The target is the single-stranded DNA-binding protein, mitochondrial-like, from Branchiostoma.

Target sequence: MFGRALRSSVFQLQRGLLRCEGMSEQATNFPLKEKSVNQVTLLGRVGQDPQLRGGIGTRSVTVFSMATNERWQGEDGPMEKTTWHRIAVFQPGLRDLALQYIRKGHRVYLTGKIDTTMYEGQRITSVIADSIIFLSKEGARDDTEEQDDM

Starting minibinder sequence: DSEFDRQFNNPATAHSFLVRMLRQYGLIDEDEFRRLRRGDRELFEQLKREFREFARDYFGVPPQ

Predicted starting complex, target first:
């Protein structure tokens, strides 16, 4: 078989004073073992209550939209832009928590990655969340329930 | 009729395409993955149907 070389340092192509054939080390601008980063961090407000898509049970995803705002000084005064992000939560535990606890207008901090897939000729871009912090201060209801000073 | 349909209707690509898509989105666990690799035909047909419905609902409908 072959595979074992993948786990040991002897599979290194760059040590090779030679290419290990079929390798595109000769590919003009590809460094060997190049890494990439795909990471997004967002803090913003949810546009609508989340929806469960894809079916009931284990093969589903929680989807919601989230707005982030930017302000800057333009040539003619202050400028503002709102960007809407499509957020998807596939991890089963987090998916269910997001569906249960996120509401329209809530503030949410999340991390994840950008995913772009072609579907029926359209480019669909989502942020796939891998962590979410539910900022409960958005549900002012807790304050009103606070009642007791003793 | 879509690129997904073309991949799924081609016996040479259907299995690998389904496995890749399910794993990419975390929609399959290791046991299911092993069963597909071993040729569990009933599971393959089930997951193909489920993924096509999932894709229509997830990719084809924007969030509200």
């Amino acid at each position: 078989m072959f595979g074992r070389a993948l786990r040991s340092s002897v599979f290194q192509l760059q040590r090779g004073l030679l290419r290990c054939e079929g390798m595109s080390e000769q590919a003009t601008n590809f460094p060997l073992k190049e890494k990439s980063v795909n990471q997004v961090t967002l803090l913003g407000r949810v546009g609508q209550d989340p929806q469960l898509r894809g079916g009931i049970g284990t093969r589903s995803v929680t989807v919601f939209s989230m707005a982030t705002n930017e302000r800057w000084q333009g040539e003619d005064g202050p400028m503002e832009k709102t960007t809407w992000h499509r957020i998807a939560v596939f991890q089963p535990g987090l998916r269910d928590l997001a569906l249960q606890y996120i509401r329209k207008g809530h503030r949410v901090y999340l991390t994840g990655k950008i995913d772009t897939t072609m579907y029926e000729g359209q480019r669909i871009t989502s942020v796939i969340a891998d962590s979410i912090i539910f900022l409960s201060k958005e549900g002012a209801r807790d304050d009103t329930e606070e009642q007791d000073d003793m | 009729d879509s690129e997904f349909d073309r991949q799924f209707n081609n016996p040479a690509t259907a299995h690998s395409f389904l496995v890749r898509m399910l794993r990419q989105y975390g929609l399959i666990d290791e046991d299911e993955f092993r069963r597909l690799r071993r040729g569990d035909r009933e599971l393959f047909e089930q997951l193909k149907r489920e993924f096509r419905e999932f894709a229509r609902d997830y990719f084809g409908v924007p969030p509200q």

All structures and binding outcomes described here come from computation, and none is an experimental measurement.

## Design 1: F4→Y

With F4→Y on the binder, predicted affinity decreases relative to the reference, the best design so far and at this point the starting sequence. F4, in the first helix, rests against target Y119, and tyrosine does the same. However, binder Y25 loses its hydrogen bond to target T117. The added hydroxyl finds no partner on the target and may disturb the fit nearby.

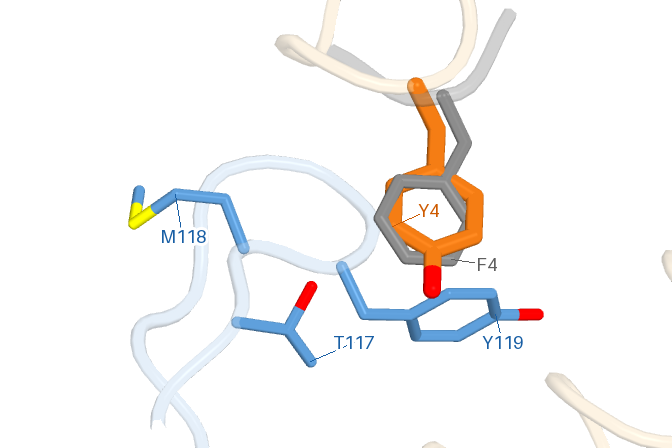
F4→Y near target T117, M118 and Y119, with the old side chain in gray, the new one in orange and target residues in blue. These views use one predicted model apiece and draw its polar contacts as dashes; the discussion ignores those that don't recur across predictions.

## Design 2: F4→L

When F4→L is compared with the reference, the predicted advantage in binding goes to the reference. Leucine makes no lasting contact with the target, and binder P62 loses its backbone hydrogen bond to target R53. Although hydrophobic, leucine is shorter than phenylalanine and has no flat ring, which probably leaves it unable to engage target Y119.

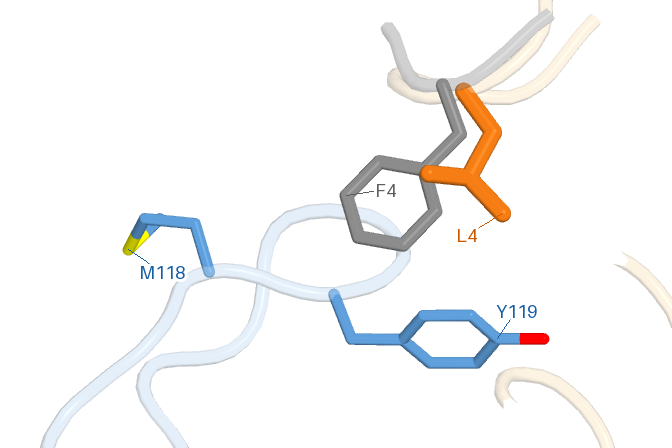
F4→L beside target M118 and Y119.

## Design 3: E32→D and V61→A

For E32→D with V61→A, modelled binding deteriorates. In the third helix, D32 preserves the salt bridge to target R59. In the binder's tail, A61 gives up valine's packing against target R53 and its backbone hydrogen bonds to R53 and R86.

Binder E50 also loses its salt bridge to target R59, and new contacts with target I56 and Y119 evidently do not compensate. A loosened tail is a plausible cause, but neither mutation is tested alone.

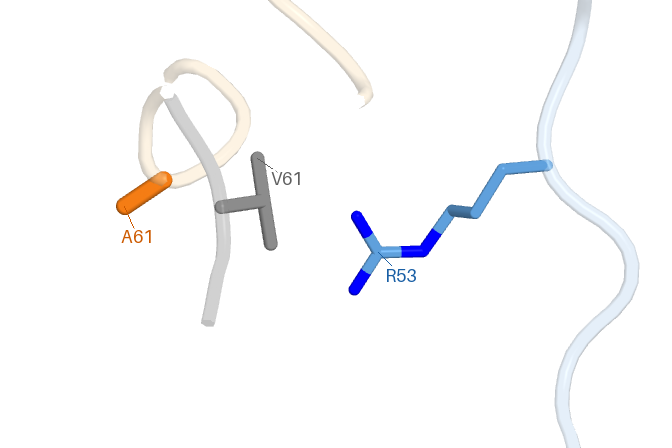
V61→A beside target R53.

## Design 4: P62→E and P63→L

If P62→E and P63→L were made together, binding would be expected to be severely compromised. In the reference, the backbone of P62 hydrogen-bonds to target R53, and P63 lies against target R86. The variant has no reliably predicted bound arrangement. Removing consecutive prolines may make the tail too flexible, although the effects of the two mutations cannot be separated here.

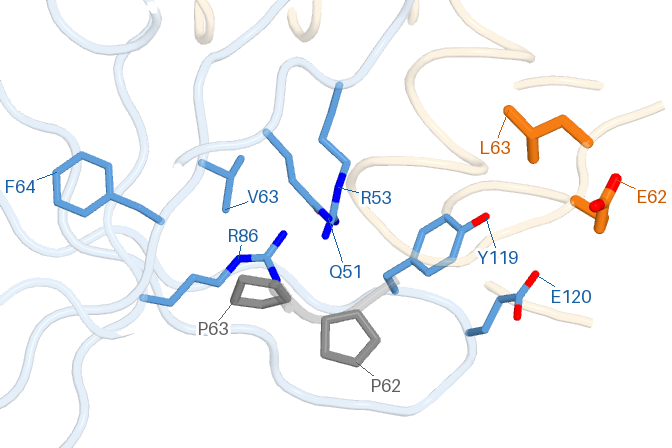
P62→E and P63→L laid onto the reference pose, near target Q51, R53, V63, F64 and R86.

## Design 5: F4→W and E50→T

The variant carrying F4→W and E50→T is predicted to bind far less avidly than the reference. Tryptophan enlarges the ring that meets target Y119, while threonine removes the charge with which E50, in the fourth helix, pairs with target R59. The prediction settles on no dependable complex, so crowding, the lost salt bridge or both could be responsible.

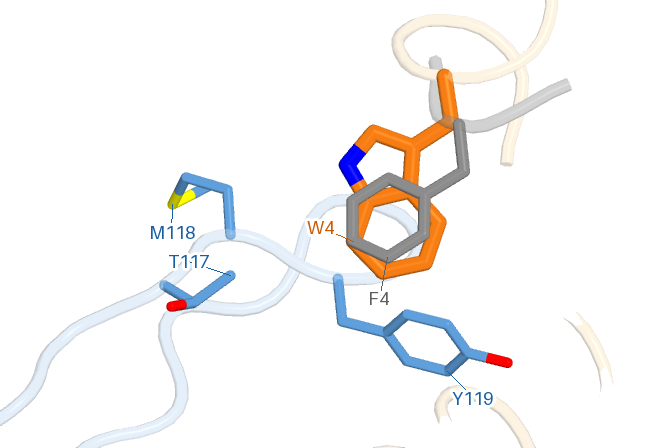
F4→W near target T117, M118 and Y119.

## Design 6: V19→E

The binder is altered by V19→E, and its predicted grip stays about as it was. Neither side chain at this position in the second helix makes steady contact with the target, which probably explains why a new charge matters so little. The reference keeps valine.

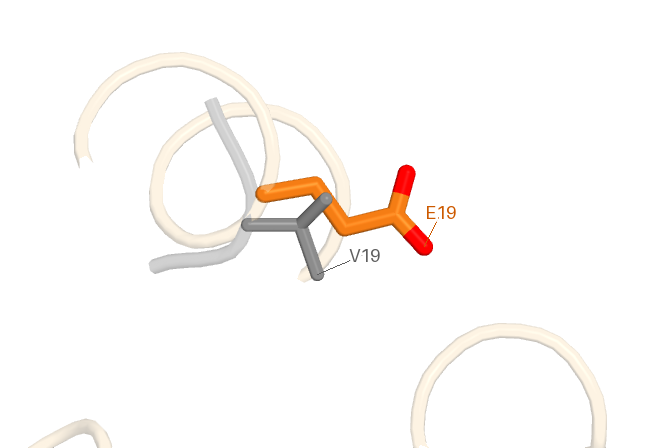
V19→E, with no target residue close enough to be drawn.

## Design 7: Q24→Y

With Q24→Y, predicted affinity increases relative to the reference. Glutamine, in the second helix, hydrogen-bonds to target D115. Tyrosine retains that bond and also packs against target K113 and D115. The likely benefit is that a ring tipped with a hydroxyl covers more of the target's strand surface while still satisfying a polar partner. This design becomes the reference.

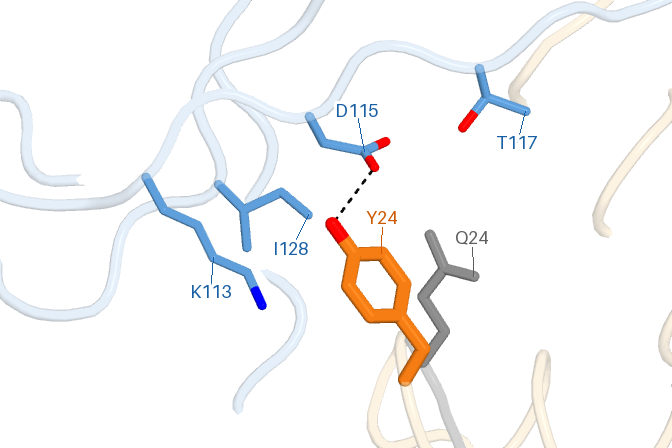
Q24→Y among target K113, D115, T117 and I128.

## Design 8: Y24→E and Y58→F

Between the reference and a variant with Y24→E and Y58→F, computed binding favors the reference. E24 exchanges tyrosine's packing and hydrogen bond for a negative charge close to target D115, which should repel it.

In the fourth helix, F58 keeps tyrosine's packing against target V61, V63, R86, A88 and F90, as well as the backbone hydrogen bond to R86. Lacking a hydroxyl, however, it cannot bond to target S126. Either mutation could account for the decline.

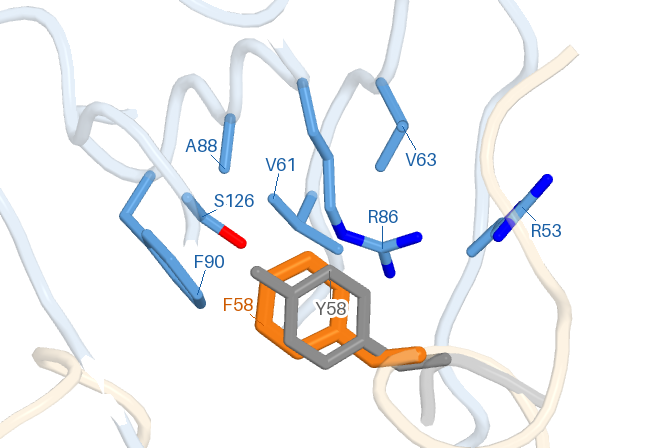
Y58→F among target R53, V61, V63, R86, A88, F90 and S126.

## Design 9: Y58→R

For Y58→R, predicted binding deteriorates sharply. No credible bound pose emerges to show what arginine does. Tyrosine occupies a largely hydrophobic site lined by target V61, V63, A88 and F90, so a flexible, charged side chain is presumably a poor substitute, particularly with the positive charge of target R86 nearby.

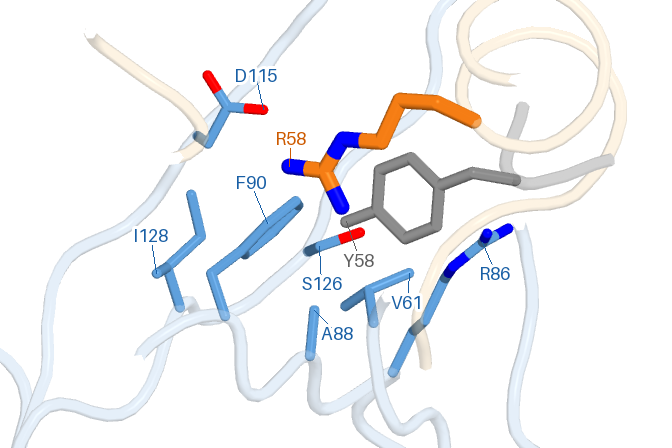
Y58→R laid onto the reference pose, near target V61, R86, A88, F90 and S126.

## Design 10: E50→L

If E50→L were made, binding would be expected to weaken greatly. Leucine cannot replace glutamate's salt bridge to target R59, and the complex is no longer placed with confidence. Because this mutation stands alone, it suggests that the charge pair is important, and that its removal could have been enough to undermine design 5.

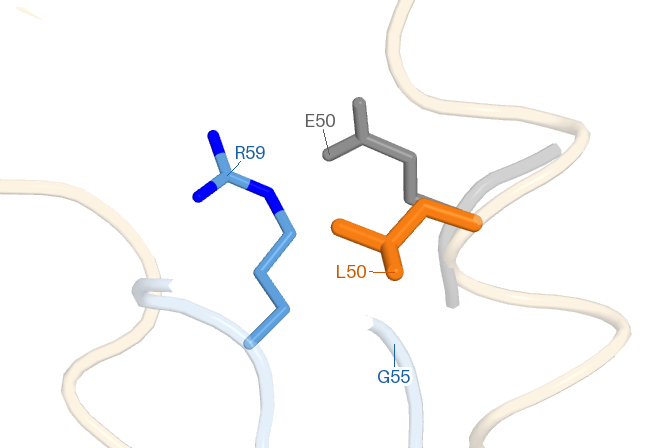
E50→L laid onto the reference pose, near target G55 and R59.

## Design 11: F59→W

The F59→W variant is predicted to bind more avidly than the reference. At the end of the fourth helix, tryptophan meets the same target residues as phenylalanine: T117, Y119 and I124. Its larger ring may cover them more fully.

Elsewhere, binder F54 gains contact with target S60 and binder Q64 with target Q48, while binder Y24 loses its hold on target K113 and D115. The contacts therefore explain the gain only in part. W59 is carried forward in the new reference.

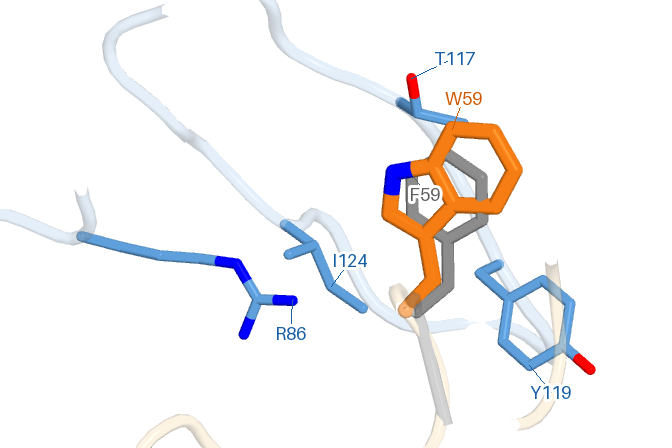
F59→W among target R86, T117, Y119 and I124.

## Design 12: P62→A

The binder is altered by P62→A, which leaves its modelled grip essentially unchanged. Alanine only grazes target R53 and R86, and the backbone hydrogen bond from position 62 to R53 disappears. That bond seems dispensable in this setting, where the neighboring P63 may still stiffen the tail. The reference retains P62.

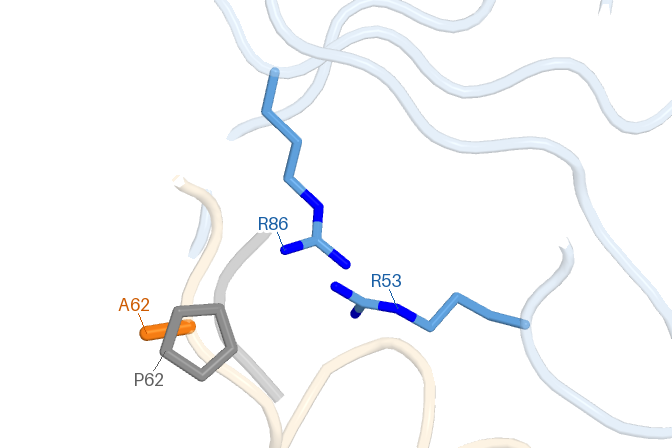
P62→A beside target R53 and R86.

## Design 13: F4→N

With F4→N, predicted affinity falls below that of the reference. Phenylalanine now packs against both T117 and Y119 of the target, whereas asparagine merely brushes T117 and M118. A small polar side chain apparently cannot stand in for the ring, in keeping with the lost contact seen with leucine.

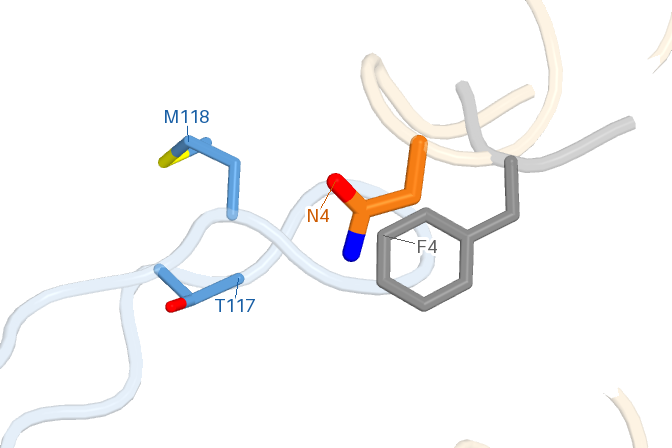
F4→N near target T117 and M118.

## Design 14: D29→T and P63→L

When D29→T with P63→L is set against the reference, the predicted advantage goes to the variant. In a binder loop, D29 has no steady target contact, and threonine only skims target T58. In the tail, proline reaches target R86 alone, but leucine spreads across V63, F64, S65 and R86. Binder Q64 and D57 lose packing against target Q48 and G54, respectively.

The wider hydrophobic contact makes leucine the likelier contributor, although it is not isolated. P63→L also appears in design 4, which suggests that the trouble there lay in P62→E or in losing both prolines. T29 and L63 both enter the reference.

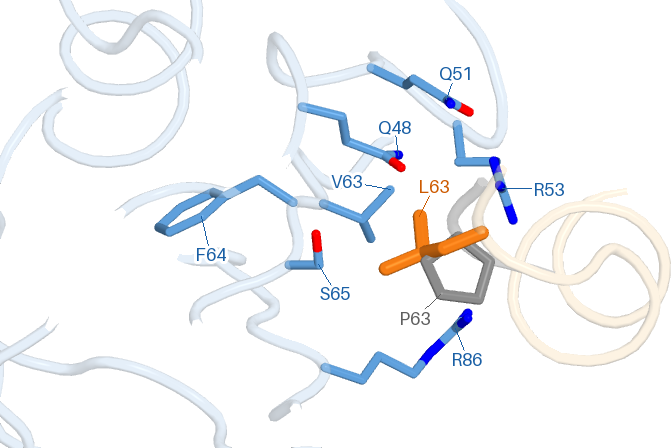
P63→L among target Q51, R53, V63, F64, S65 and R86.

## Design 15: Y58→W

For Y58→W, computed binding deteriorates markedly. Tryptophan keeps the backbone hydrogen bond to target R86 but loses packing against target V61 and F90, and it touches S126 without hydrogen-bonding to it. The binder shifts on the target, losing contacts at its own F4, F54 and P62. Unlike position 59, this site seems to have no room for a larger ring.

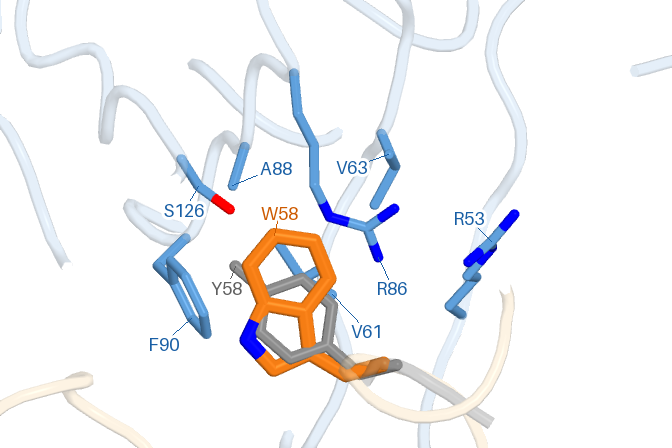
Y58→W among target R53, V61, V63, R86, A88, F90 and S126.

## Design 16: F4→I and P62→A

If F4→I and P62→A were combined, binding would be expected to suffer badly. I4 keeps contact with target T117 but not Y119, and A62 loses the backbone bond to target R53, lying loosely near Y119 instead. The pose shifts, and binder F54 separates from target R59, S60 and V61.

The earlier results at position 4 cast suspicion on isoleucine. However, P62→A was neutral only beside P63, and this variant has neither proline.

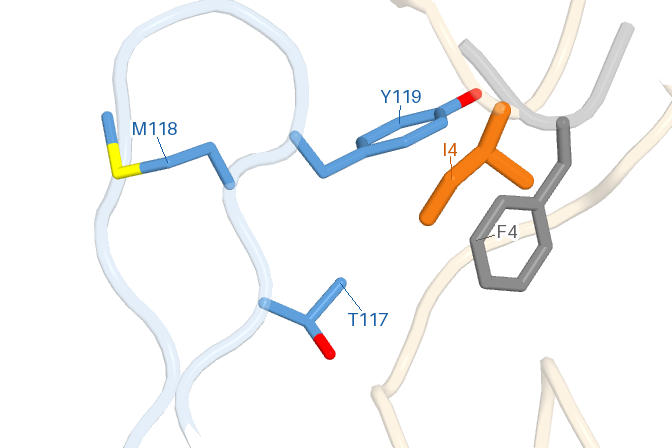
F4→I near target T117, M118 and Y119.

## Design 17: T13→I and P62→A

The variant with T13→I and P62→A is predicted to bind much less avidly than the reference, and its position on the target is uncertain. T13 lies in a binder loop with no steady target contact, so the interface offers no explanation for an effect there. A62 again leaves the tail without either proline, a feature shared with designs 4 and 16, although an effect of I13 on the binder's fold cannot be excluded.

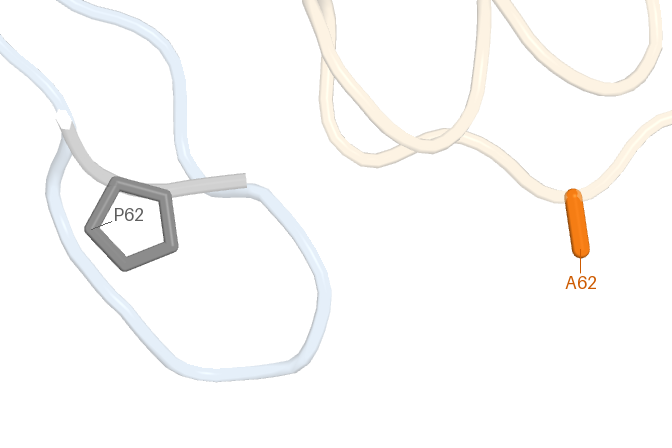
P62→A laid onto the reference pose, with no target residue close enough to be drawn.

## What the target asks of a binder

The best design overall is design 14, which carries Q24→Y, D29→T, F59→W and P63→L. It is predicted to bind far better than the starting sequence, with a confidently modelled interface.

Final minibinder sequence: DSEFDRQFNNPATAHSFLVRMLRYYGLITEDEFRRLRRGDRELFEQLKREFREFARDYWGVPLQ

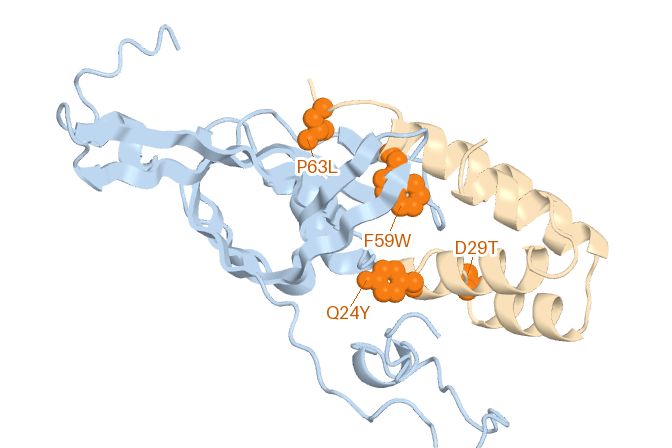
The final complex, with the target in pale blue, the binder in pale orange and side chains that differ from the start as orange spheres.

The predictions favor aromatic side chains matched in size to their sites on the target's strands. Binder position 58 suits tyrosine, which packs among target V61, V63, A88 and F90 and hydrogen-bonds to S126. Position 59 benefits from tryptophan against target T117, Y119 and I124, while position 4 prefers phenylalanine to every alternative tried. Tyrosine is favored over glutamine at position 24, where it finally hydrogen-bonds to target K113. Binder Y25, L27 and F54, never mutated, pack against target F90.

Around this core, the predictions favor acidic residues at binder positions 32 and, especially, 50, paired with target R59. Binder D57, V61 and P62 hold target R53 through backbone hydrogen bonds, and leucine at position 63, introduced together with T29, extends the hydrophobic contact.

The models argue against arginine or tryptophan at position 58 and against an uncharged residue at position 50. More tentatively, since the evidence comes from paired mutations, they also disfavor a negative charge beside target D115, alanine at binder position 61, and the loss of both tail prolines.